# A nanobody against a GCN5-related N-acetyltransferase

The target was a GCN5-related N-acetyltransferase, from a family of enzymes that typically transfer acetyl groups from acetyl-CoA to amines. Its site combined the face of a helix, bearing alanines, a leucine and two arginines, with neighbouring strands that offered hydrophobic side chains and exposed backbone.

Target sequence: MAQPRLTIVPCTLAQANEYIRRYHRHHGPVRGHKFSLAVADESGQIRGVATIGRPVARGLDDGWTLEVTRVATDGCPNACSALYAAAWRAARALGYRRLVTYTLTTESGSSLLGAGYKCIGLAGGGTWNRPNCGRSRLDKHPLEKKLRWEVSDRRPYLQNEDVGGIIPNEA

The binder was a nanobody (VHH) of 114 residues.

Starting sequence: QVQLQESGGGLVQAGGSLRLSCAASGSISSALYMGWYRQAPGKQREFVAISLFDKTYYAGSVKGRFTISRDNAKNTVYLQMNSLEPEDTAVYYCNVDQSFREYWGQGTQVTVSA

Here is the predicted structure of the unmutated complex.
């Protein structure tokens, strides 16, 4: 069977959290939430969700940076990469310069690479985000080291001082 | 391919209002976002307003004066601009992101005289 055609669709925080609970036990509240996205197949079935908000690390919370704080899918091929790519496209459109997220050092970053993110390296602690791109995992995280992934717009005319007036706090 | 056509620009006195329209040549029902940007002479293009599905966001300089909306049946995005100021003078561009592709209109001029 061919891979399903995926479309990004609207998703409330409540809908995203409910979906995430199905694939992650003991999920805490999302800090600094800005928006949520879902991905659906041609039948309208939700195949994954993502939440995006302010960075947990205070050194990153500069008014220009967002973080993908949660990602969960049902294992649908390409669902994670579609969500990560759409998250960046939405964040950039809102005027943010950078979008970050984290994976455990033991997890594949293939969906992030496919979505154009770069691995920056190890980061101590950070968000409790534990992406679940197709498999349920016990949310028994240790304080393990994590990899930081980033995507940014390096075209200066899109990030000049005039765009800097774009509000991180939304109406 | 989606083509975007802005209309509704023109000359208006300060304190006045204009409504910009952006008509899309195809369905935009699955668009990730639709929005408006503007570029004044000698300046970089700047964000004005965006509709990320049903949530709306505004630049601080226009918040409370401008309203973005859309009519999915007509594949049209609107920008209602009230209490216009000379600083709002710019070419206004429509922007739509759909099917992982970004589309831009050619722009419509808005000129606000003192």
């Amino acid at each position: 069977m061919a891979q399903p055609r995926l479309t990004i669709v609207p998703c409330t925080l409540a809908q995203a959290n409910e979906y995430i609970r199905r694939y992650h036990r003991h999920h805490g509240p999302v800090r600094g939430h800005k928006f949520s996205l879902a991905v659906a197949d041609e039948s309208g079935q939700i195949r994954g969700v993502a939440t995006i908000g302010r960075p947990v690390a205070r050194g990153l919370d500069d008014g220009w940076t967002l973080e993908v704080t949660r990602v969960a899918t049902d294992g649908c091929p390409n669902a994670c990469s579609a969500l990560y790519a759409a998250a960046w496209r939405a964040a950039r459109a809102l005027g943010y310069r950078r979008l970050v997220t984290y994976t455990l050092t033991t997890e594949s970053g293939s969906s992030l690479l496919g979505a154009g993110y770069k691995c920056i390296g190890l980061a101590g602690g950070g968000t409790w985000n534990r992406p679940n791109c197709g498999r349920s995992r016990l949310d028994k995280h240790p304080l393990e080291k994590k990899l930081r992934w980033e995507v940014s717009d390096r075209r200066p005319y899109l990030q000049n001082e005039d765009v800097g007036g774009i509000i991180p706090n939304e109406a | 391919q989606v083509q975007l056509q802005e209309s509704g620009g023109g000359l208006v006195q300060a304190g006045g209002s204009l409504r910009l329209s952006c008509a899309a040549s195809g369905s935009i029902s699955s668009a990730l976002y639709m929005g408006w940007y503007r570029q004044a002479p000698g300046k970089q293009r700047e964000f004005v307003a965006i509709s990320l599905f049903d949530k709306t966001y505004y630049a601080g300089s226009v918040k409370g004066r401008f309203t973005i909306s859309r009519d999915n049946a007509k594949n049209t995005v609107y920008l209602q601009m009230n209490s216009l100021e000379p600083e709002d003078t710019a070419v206004y561009y429509c922007n739509v992101d759909q099917s992982f592709r970004e589309y831009w209109g050619q722009g419509t001029q808005v000129t606000v005289s003192a």

Numbering is sequential along each chain and follows no antibody scheme. All structures and effects on binding were computed rather than measured, so they are at best reasonable guesses.

In the starting model, binder L32 and Y33 of CDR1 lay against the target helix. CDR2 reached from that helix to the strands, while binder D97 and E102 of CDR3 formed salt bridges with target R89 and R92, respectively. Each round made one change to the running best.

## CDR3 and the helix arginines

With F100S, the binder of round 1 was predicted to rank above the running best, then still the starting design. Binder F100 had rested against target I8 and A82, whereas the serine donated or accepted a hydrogen bond at target R89. The pose shifted, bringing binder framework residue F47 against target L94. A hydroxyl suits the neighbourhood of an arginine, but this round could not separate the new bond from the removal of the ring or the change in pose. F100S was carried forward.

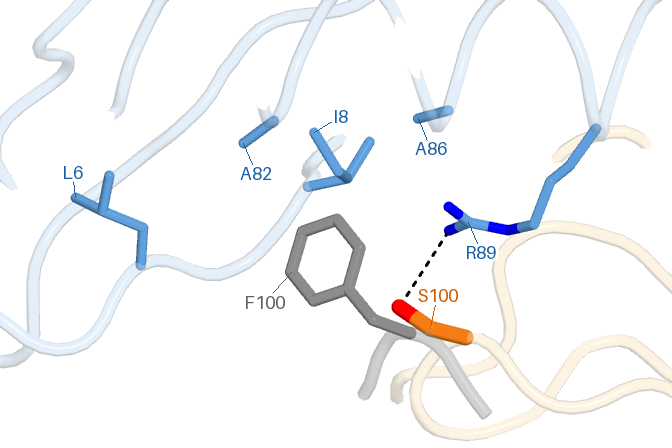
F100S is shown near target I8, A82 and R89, with the old side chain gray, the new one orange and target residues blue. Here and below, any dashes link polar atoms that lie close in one sampled model; a bond that most other predictions lack is treated as absent in the text.

In the presence of E102N, in round 2, modelled binding appeared diminished. Binder E102 had paired with target R92, but the shorter, neutral asparagine found no lasting partner. As the binder moved, its F53 reached target L37, while its Y33 left target A90 and its F47 left target L94. The lost charge pair was a plausible cause, and the glutamate stayed.

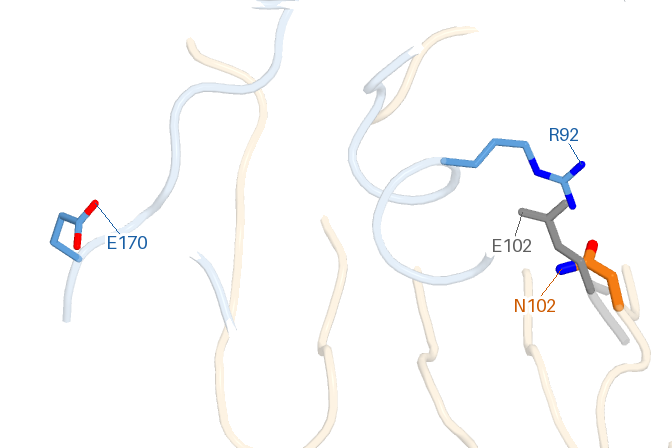
Binder change E102N is shown with target R92 and E170.

## CDR2 along the strands

The predicted outcome for Y57I in round 3, compared with the running best, was a loss. Binder Y57 had both touched target L94 and hydrogen-bonded to the backbone of target K34, linking helix and strand. Isoleucine kept only the leucine contact, although binder K55 took up a bond to the same backbone in the shifted pose. A branched aliphatic group seemed a poor substitute for the flat ring, and the change was dropped.

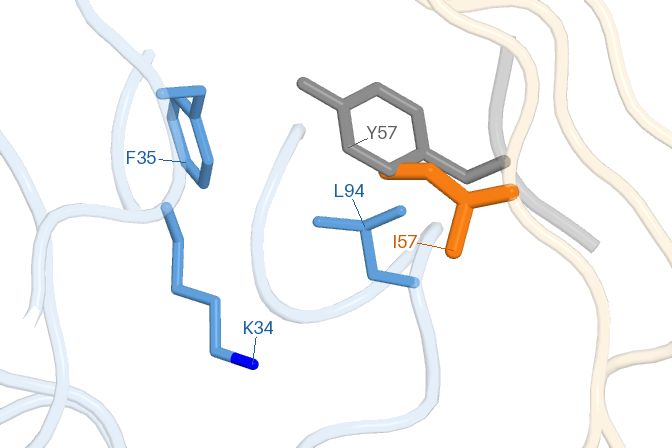
Binder change Y57I is shown with target K34, F35 and L94.

In round 4, F53G made the nanobody a worse binder in the prediction. Binder F53 had covered target I8, V9 and P10, a nonpolar stretch where a strand runs into a loop. Glycine only grazed the proline, and the altered pose parted binder L32 from target R89 and binder F47 from target L94. The patch probably needed a substantial hydrophobic partner, and glycine may also have loosened CDR2. F53 was retained.

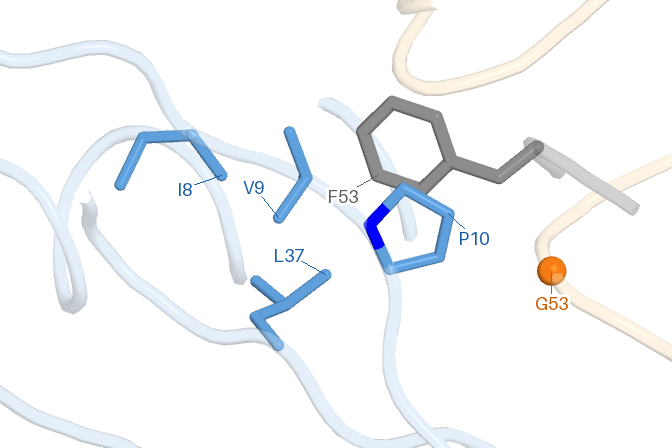
Binder change F53G is shown with target I8, V9, P10 and L37.

On the prediction from round 5, Y57D would have made binding far weaker. The tyrosine's contacts with target K34 and L94 had no counterpart to inspect, because the variant could not be placed reliably on the target. A carboxylate is costly to remove from water, and a leucine offers nothing in return, which may account for the size of the loss. The change was discarded.

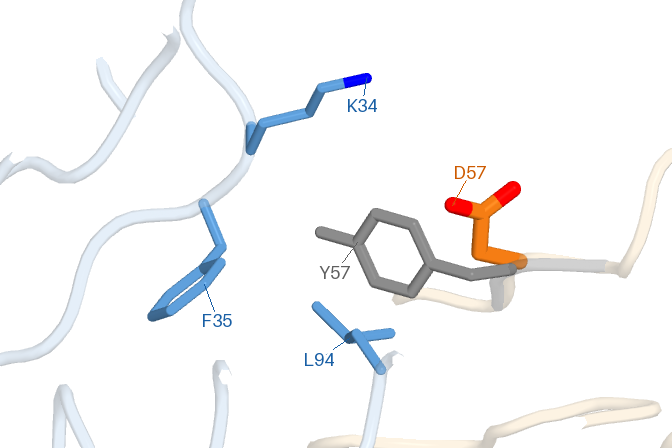
Binder change Y57D is laid onto the earlier design's pose beside target K34, F35 and L94.

The point to note about Y57F, in round 6, was that it strengthened the modelled interaction. Binder F57 stayed against target L94 in an adjusted pose, but without a hydroxyl it made no bond to the backbone of target K34. That bond was apparently dispensable, perhaps because it did not repay the cost of stripping water from the hydroxyl. Beside the isoleucine and aspartate results, this suggested that the ring was the useful part of the tyrosine. Y57F joined F100S in the running best.

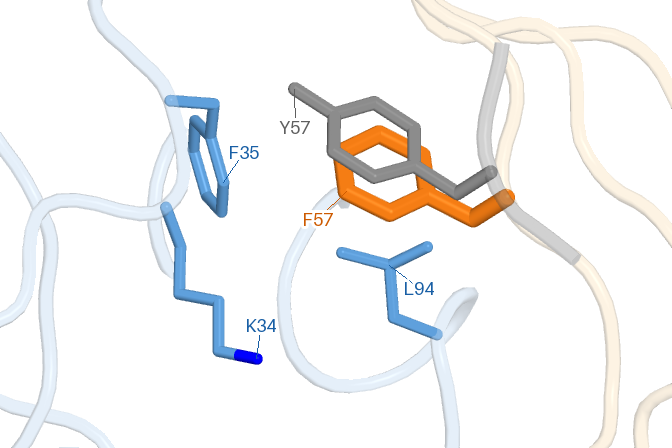
Binder change Y57F is shown with target K34, F35 and L94.

## The face of the helix

With E102N, tried in round 7 on the updated design, the nanobody ranked below the running best in predicted binding. The salt bridge to target R92 again vanished without replacement, and binder F47 again slipped off target L94. The same result in two backgrounds supported a role for the negative charge, and E102 remained.

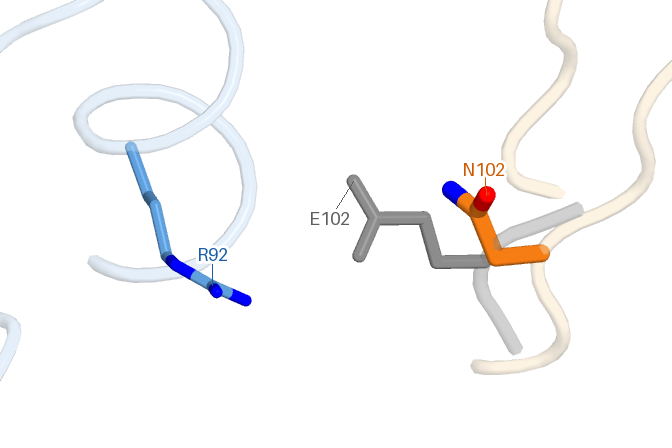
Binder change E102N is shown with target R92.

With Y33W present in round 8, computed binding appeared reduced. Binder Y33 had lain over target A90 and A93. Tryptophan kept both contacts and added a hydrogen bond to the backbone of target R89, so the contacts alone did not explain the loss. The pose did move, and accommodating the larger ring may have compromised the fit. The tyrosine was kept.

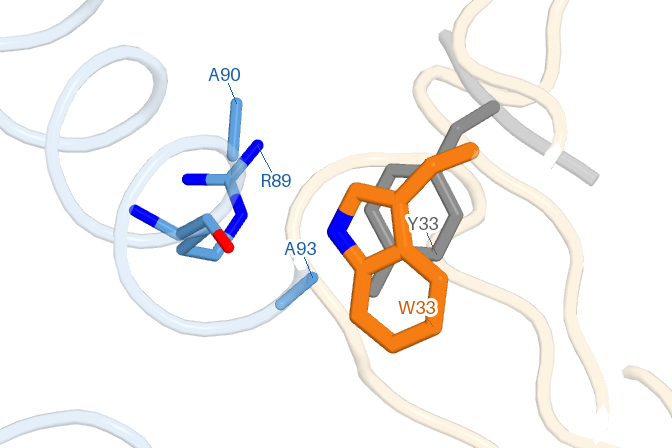
Binder change Y33W is shown with target R89, A90 and A93.

For L32K in round 9, the expected outcome against the running best was a large loss. Binder L32 had nestled against target A86 and R89, whereas the lysine variant yielded no trustworthy arrangement of the complex. In the earlier pose, its positive charge would have entered a largely nonpolar spot next to an arginine, presumably incurring both desolvation and repulsion. L32 stayed.

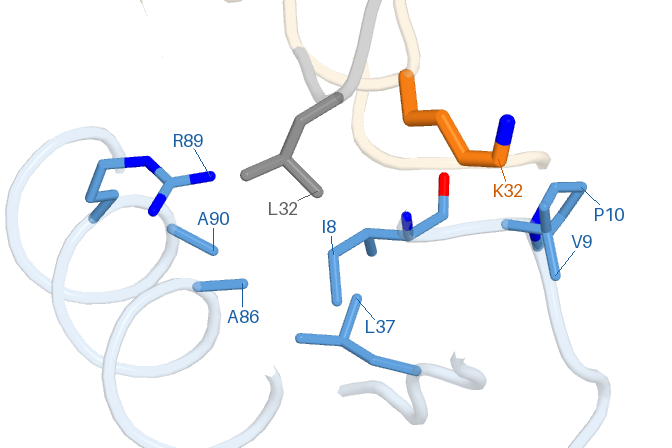
Binder change L32K is laid onto the earlier design's pose among target residues including I8, L37, A86 and R89.

In round 10, S100G left the nanobody binding about as well as before in the model. The serine's hydrogen bond to target R89 gave way to a glancing contact from glycine. Since losing that bond cost little, it was unlikely to be the main reason for the gain in round 1. The running best kept S100.

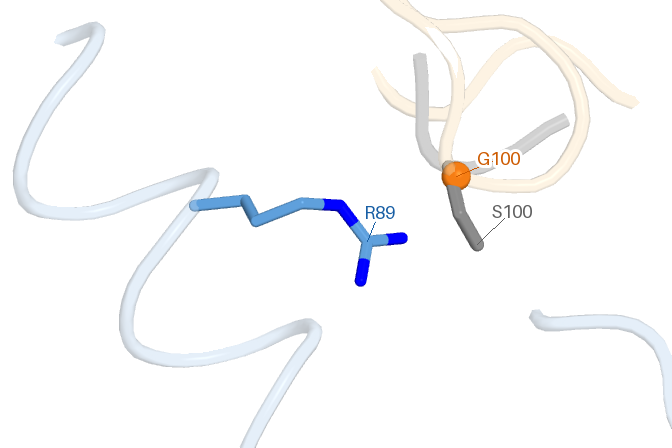
Binder change S100G is shown with target R89.

## Loop positions bordering the interface

According to the prediction in round 11, T56L would have made binding stronger. Neither threonine nor leucine at this CDR2 position held a steady contact with the target, so direct contacts gave no explanation. The pose shifted, and an effect on the loop carrying binder K55 and F57 was one possibility. T56L was carried forward with F100S+Y57F.

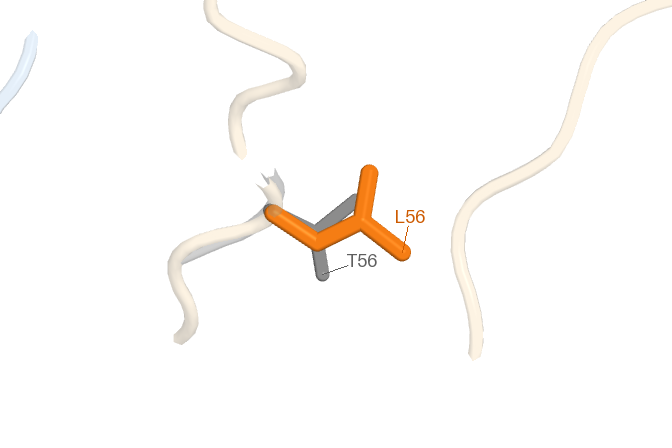
Binder change T56L is shown, with no target residue close enough to be drawn.

The finding for S99D, in round 12, was that it left the predicted strength of the interaction essentially alone. The pose moved, but neither serine nor aspartate engaged the target consistently. Extra negative charge in CDR3 seemed to bring no benefit without a partner, despite the arginines on the target helix. The change was not adopted.

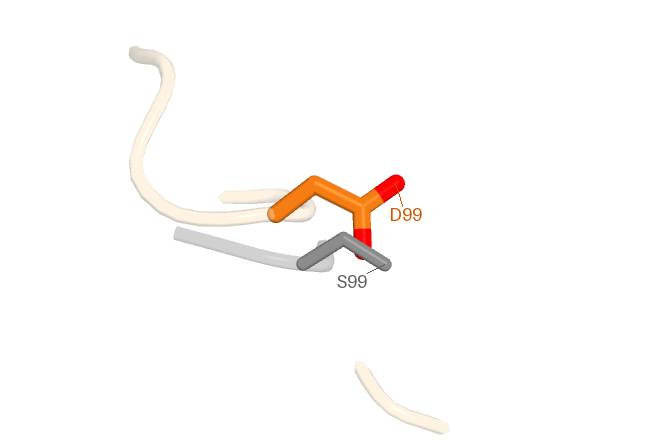
Binder change S99D is shown, with no target residue near enough to appear.

With D54E, the binder of round 13 was expected to rank alongside the running best. The change preserved the charge and lengthened this CDR2 side chain by one methylene. Although the binder shifted, neither acid settled against the target, consistent with a position facing solvent. D54 remained.

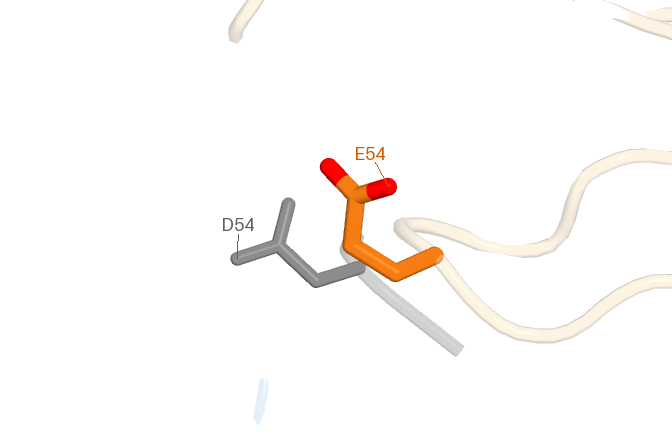
Binder change D54E is shown, with no target residue within drawing range.

## Where helix meets strands

In the presence of L52Y, in round 14, predicted binding appeared greatly diminished. Binder L52 had fitted between target F35 on a strand and target A90 on the helix, while no dependable pose emerged for the tyrosine variant. The space probably could not take a longer, rigid side chain with a polar tip. The leucine was retained.

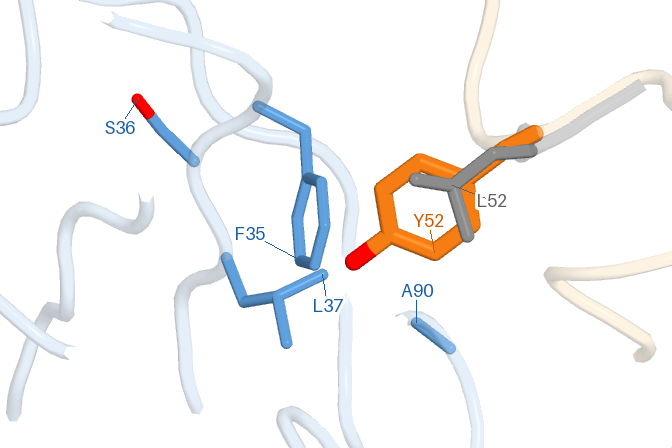
Binder change L52Y is laid onto the earlier design's pose beside target F35, S36, L37 and A90.

Set against the running best, the computed outcome for S100W in round 15 was a wash. Where serine had only hydrogen-bonded to target R89, tryptophan spread over target I8, A82, A85, A86 and R89, with a backbone hydrogen bond to that arginine. Binder L32, however, lost its own contact with target R89 as the pose changed. The added surface may have been offset by that rearrangement, and S100 stayed. Size alone could not explain this position, since glycine, serine and tryptophan fared alike while phenylalanine had fared worse than serine.

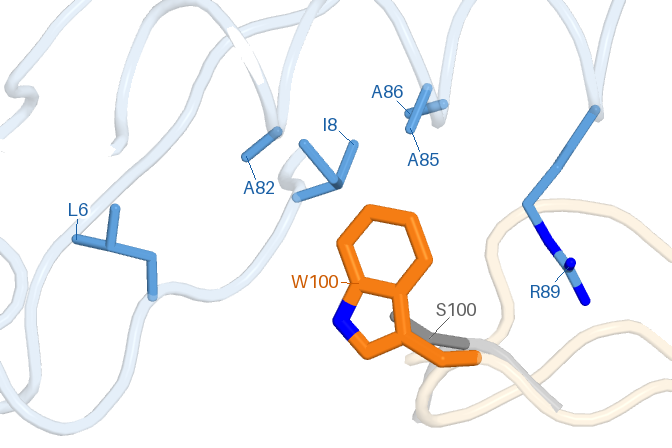
Binder change S100W is shown with target L6, I8, A82, A85, A86 and R89.

In round 16, F57L made the modelled binding far worse. Leucine still touched target L94, as phenylalanine had, so the identity of the partner did not account for so large a drop. The pose shifted, and, as with isoleucine, hydrophobicity without a flat aromatic face appeared insufficient. F57 was kept.

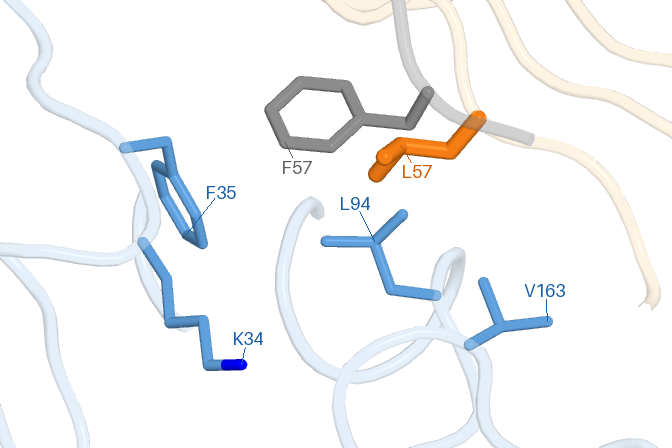
Binder change F57L is shown with target K34, F35, L94 and V163.

On the prediction from round 17, F57W would have made binding weaker. Tryptophan also preserved the contact with target L94 in a shifted pose. Aromatic character was apparently only part of the requirement, and the bulkier indole, with its polar NH, may have fitted less well than a plain phenyl ring. The change was set aside.

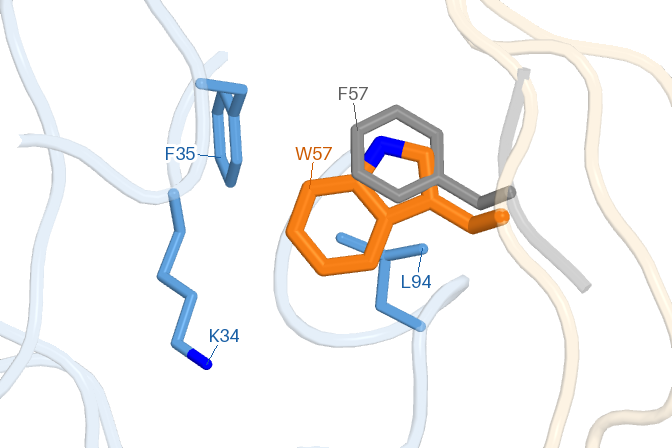
Binder change F57W is shown with target K34, F35 and L94.

## The whole interface

The best design overall was T56L+Y57F+F100S, which ranked far above the starting nanobody in predicted binding and had a confidently modelled interface.

Final sequence: QVQLQESGGGLVQAGGSLRLSCAASGSISSALYMGWYRQAPGKQREFVAISLFDKLFYAGSVKGRFTISRDNAKNTVYLQMNSLEPEDTAVYYCNVDQSSREYWGQGTQVTVSA

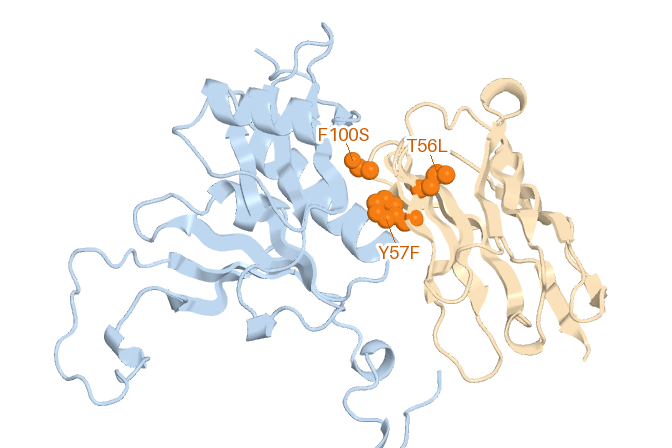
The final complex is shown with the target pale blue, the binder pale orange and the side chains that differ from the start as orange spheres.

## What the target asked of a binder

The predictions favored a closely fitted hydrophobic centre. Binder L32 lay on target A86 and R89, binder Y33 on target A90 and A93, binder L52 between target F35 and A90, and binder F53 over target I8, V9 and P10. Against target L94, phenylalanine was the best residue tried at binder position 57. Leucine was preferred to threonine at position 56, apparently for an indirect reason.

Around that centre, they favored an acidic side chain at binder position 102 to pair with target R92. The final model also held a salt bridge from binder D97 to target R89, a contact between binder I50 and target L94, and hydrogen bonds from binder Y37 and K55 to the backbones of target A93 and K34, respectively, though none of those binder residues was varied. Binder positions 54 and 99 tolerated the acids tried, and position 100 accepted serine, glycine or tryptophan.

The predictions most strongly disfavored lysine at binder position 32, tyrosine at 52, and aspartate or leucine at 57. They also argued against removing the ring at 53, enlarging the rings at 33 or 57, placing isoleucine at 57 or phenylalanine at 100, and neutralizing 102. On the whole, they favored uncharged side chains of matching shape in the centre, and gave no dependable reward for an extra hydrogen bond or a broader contact.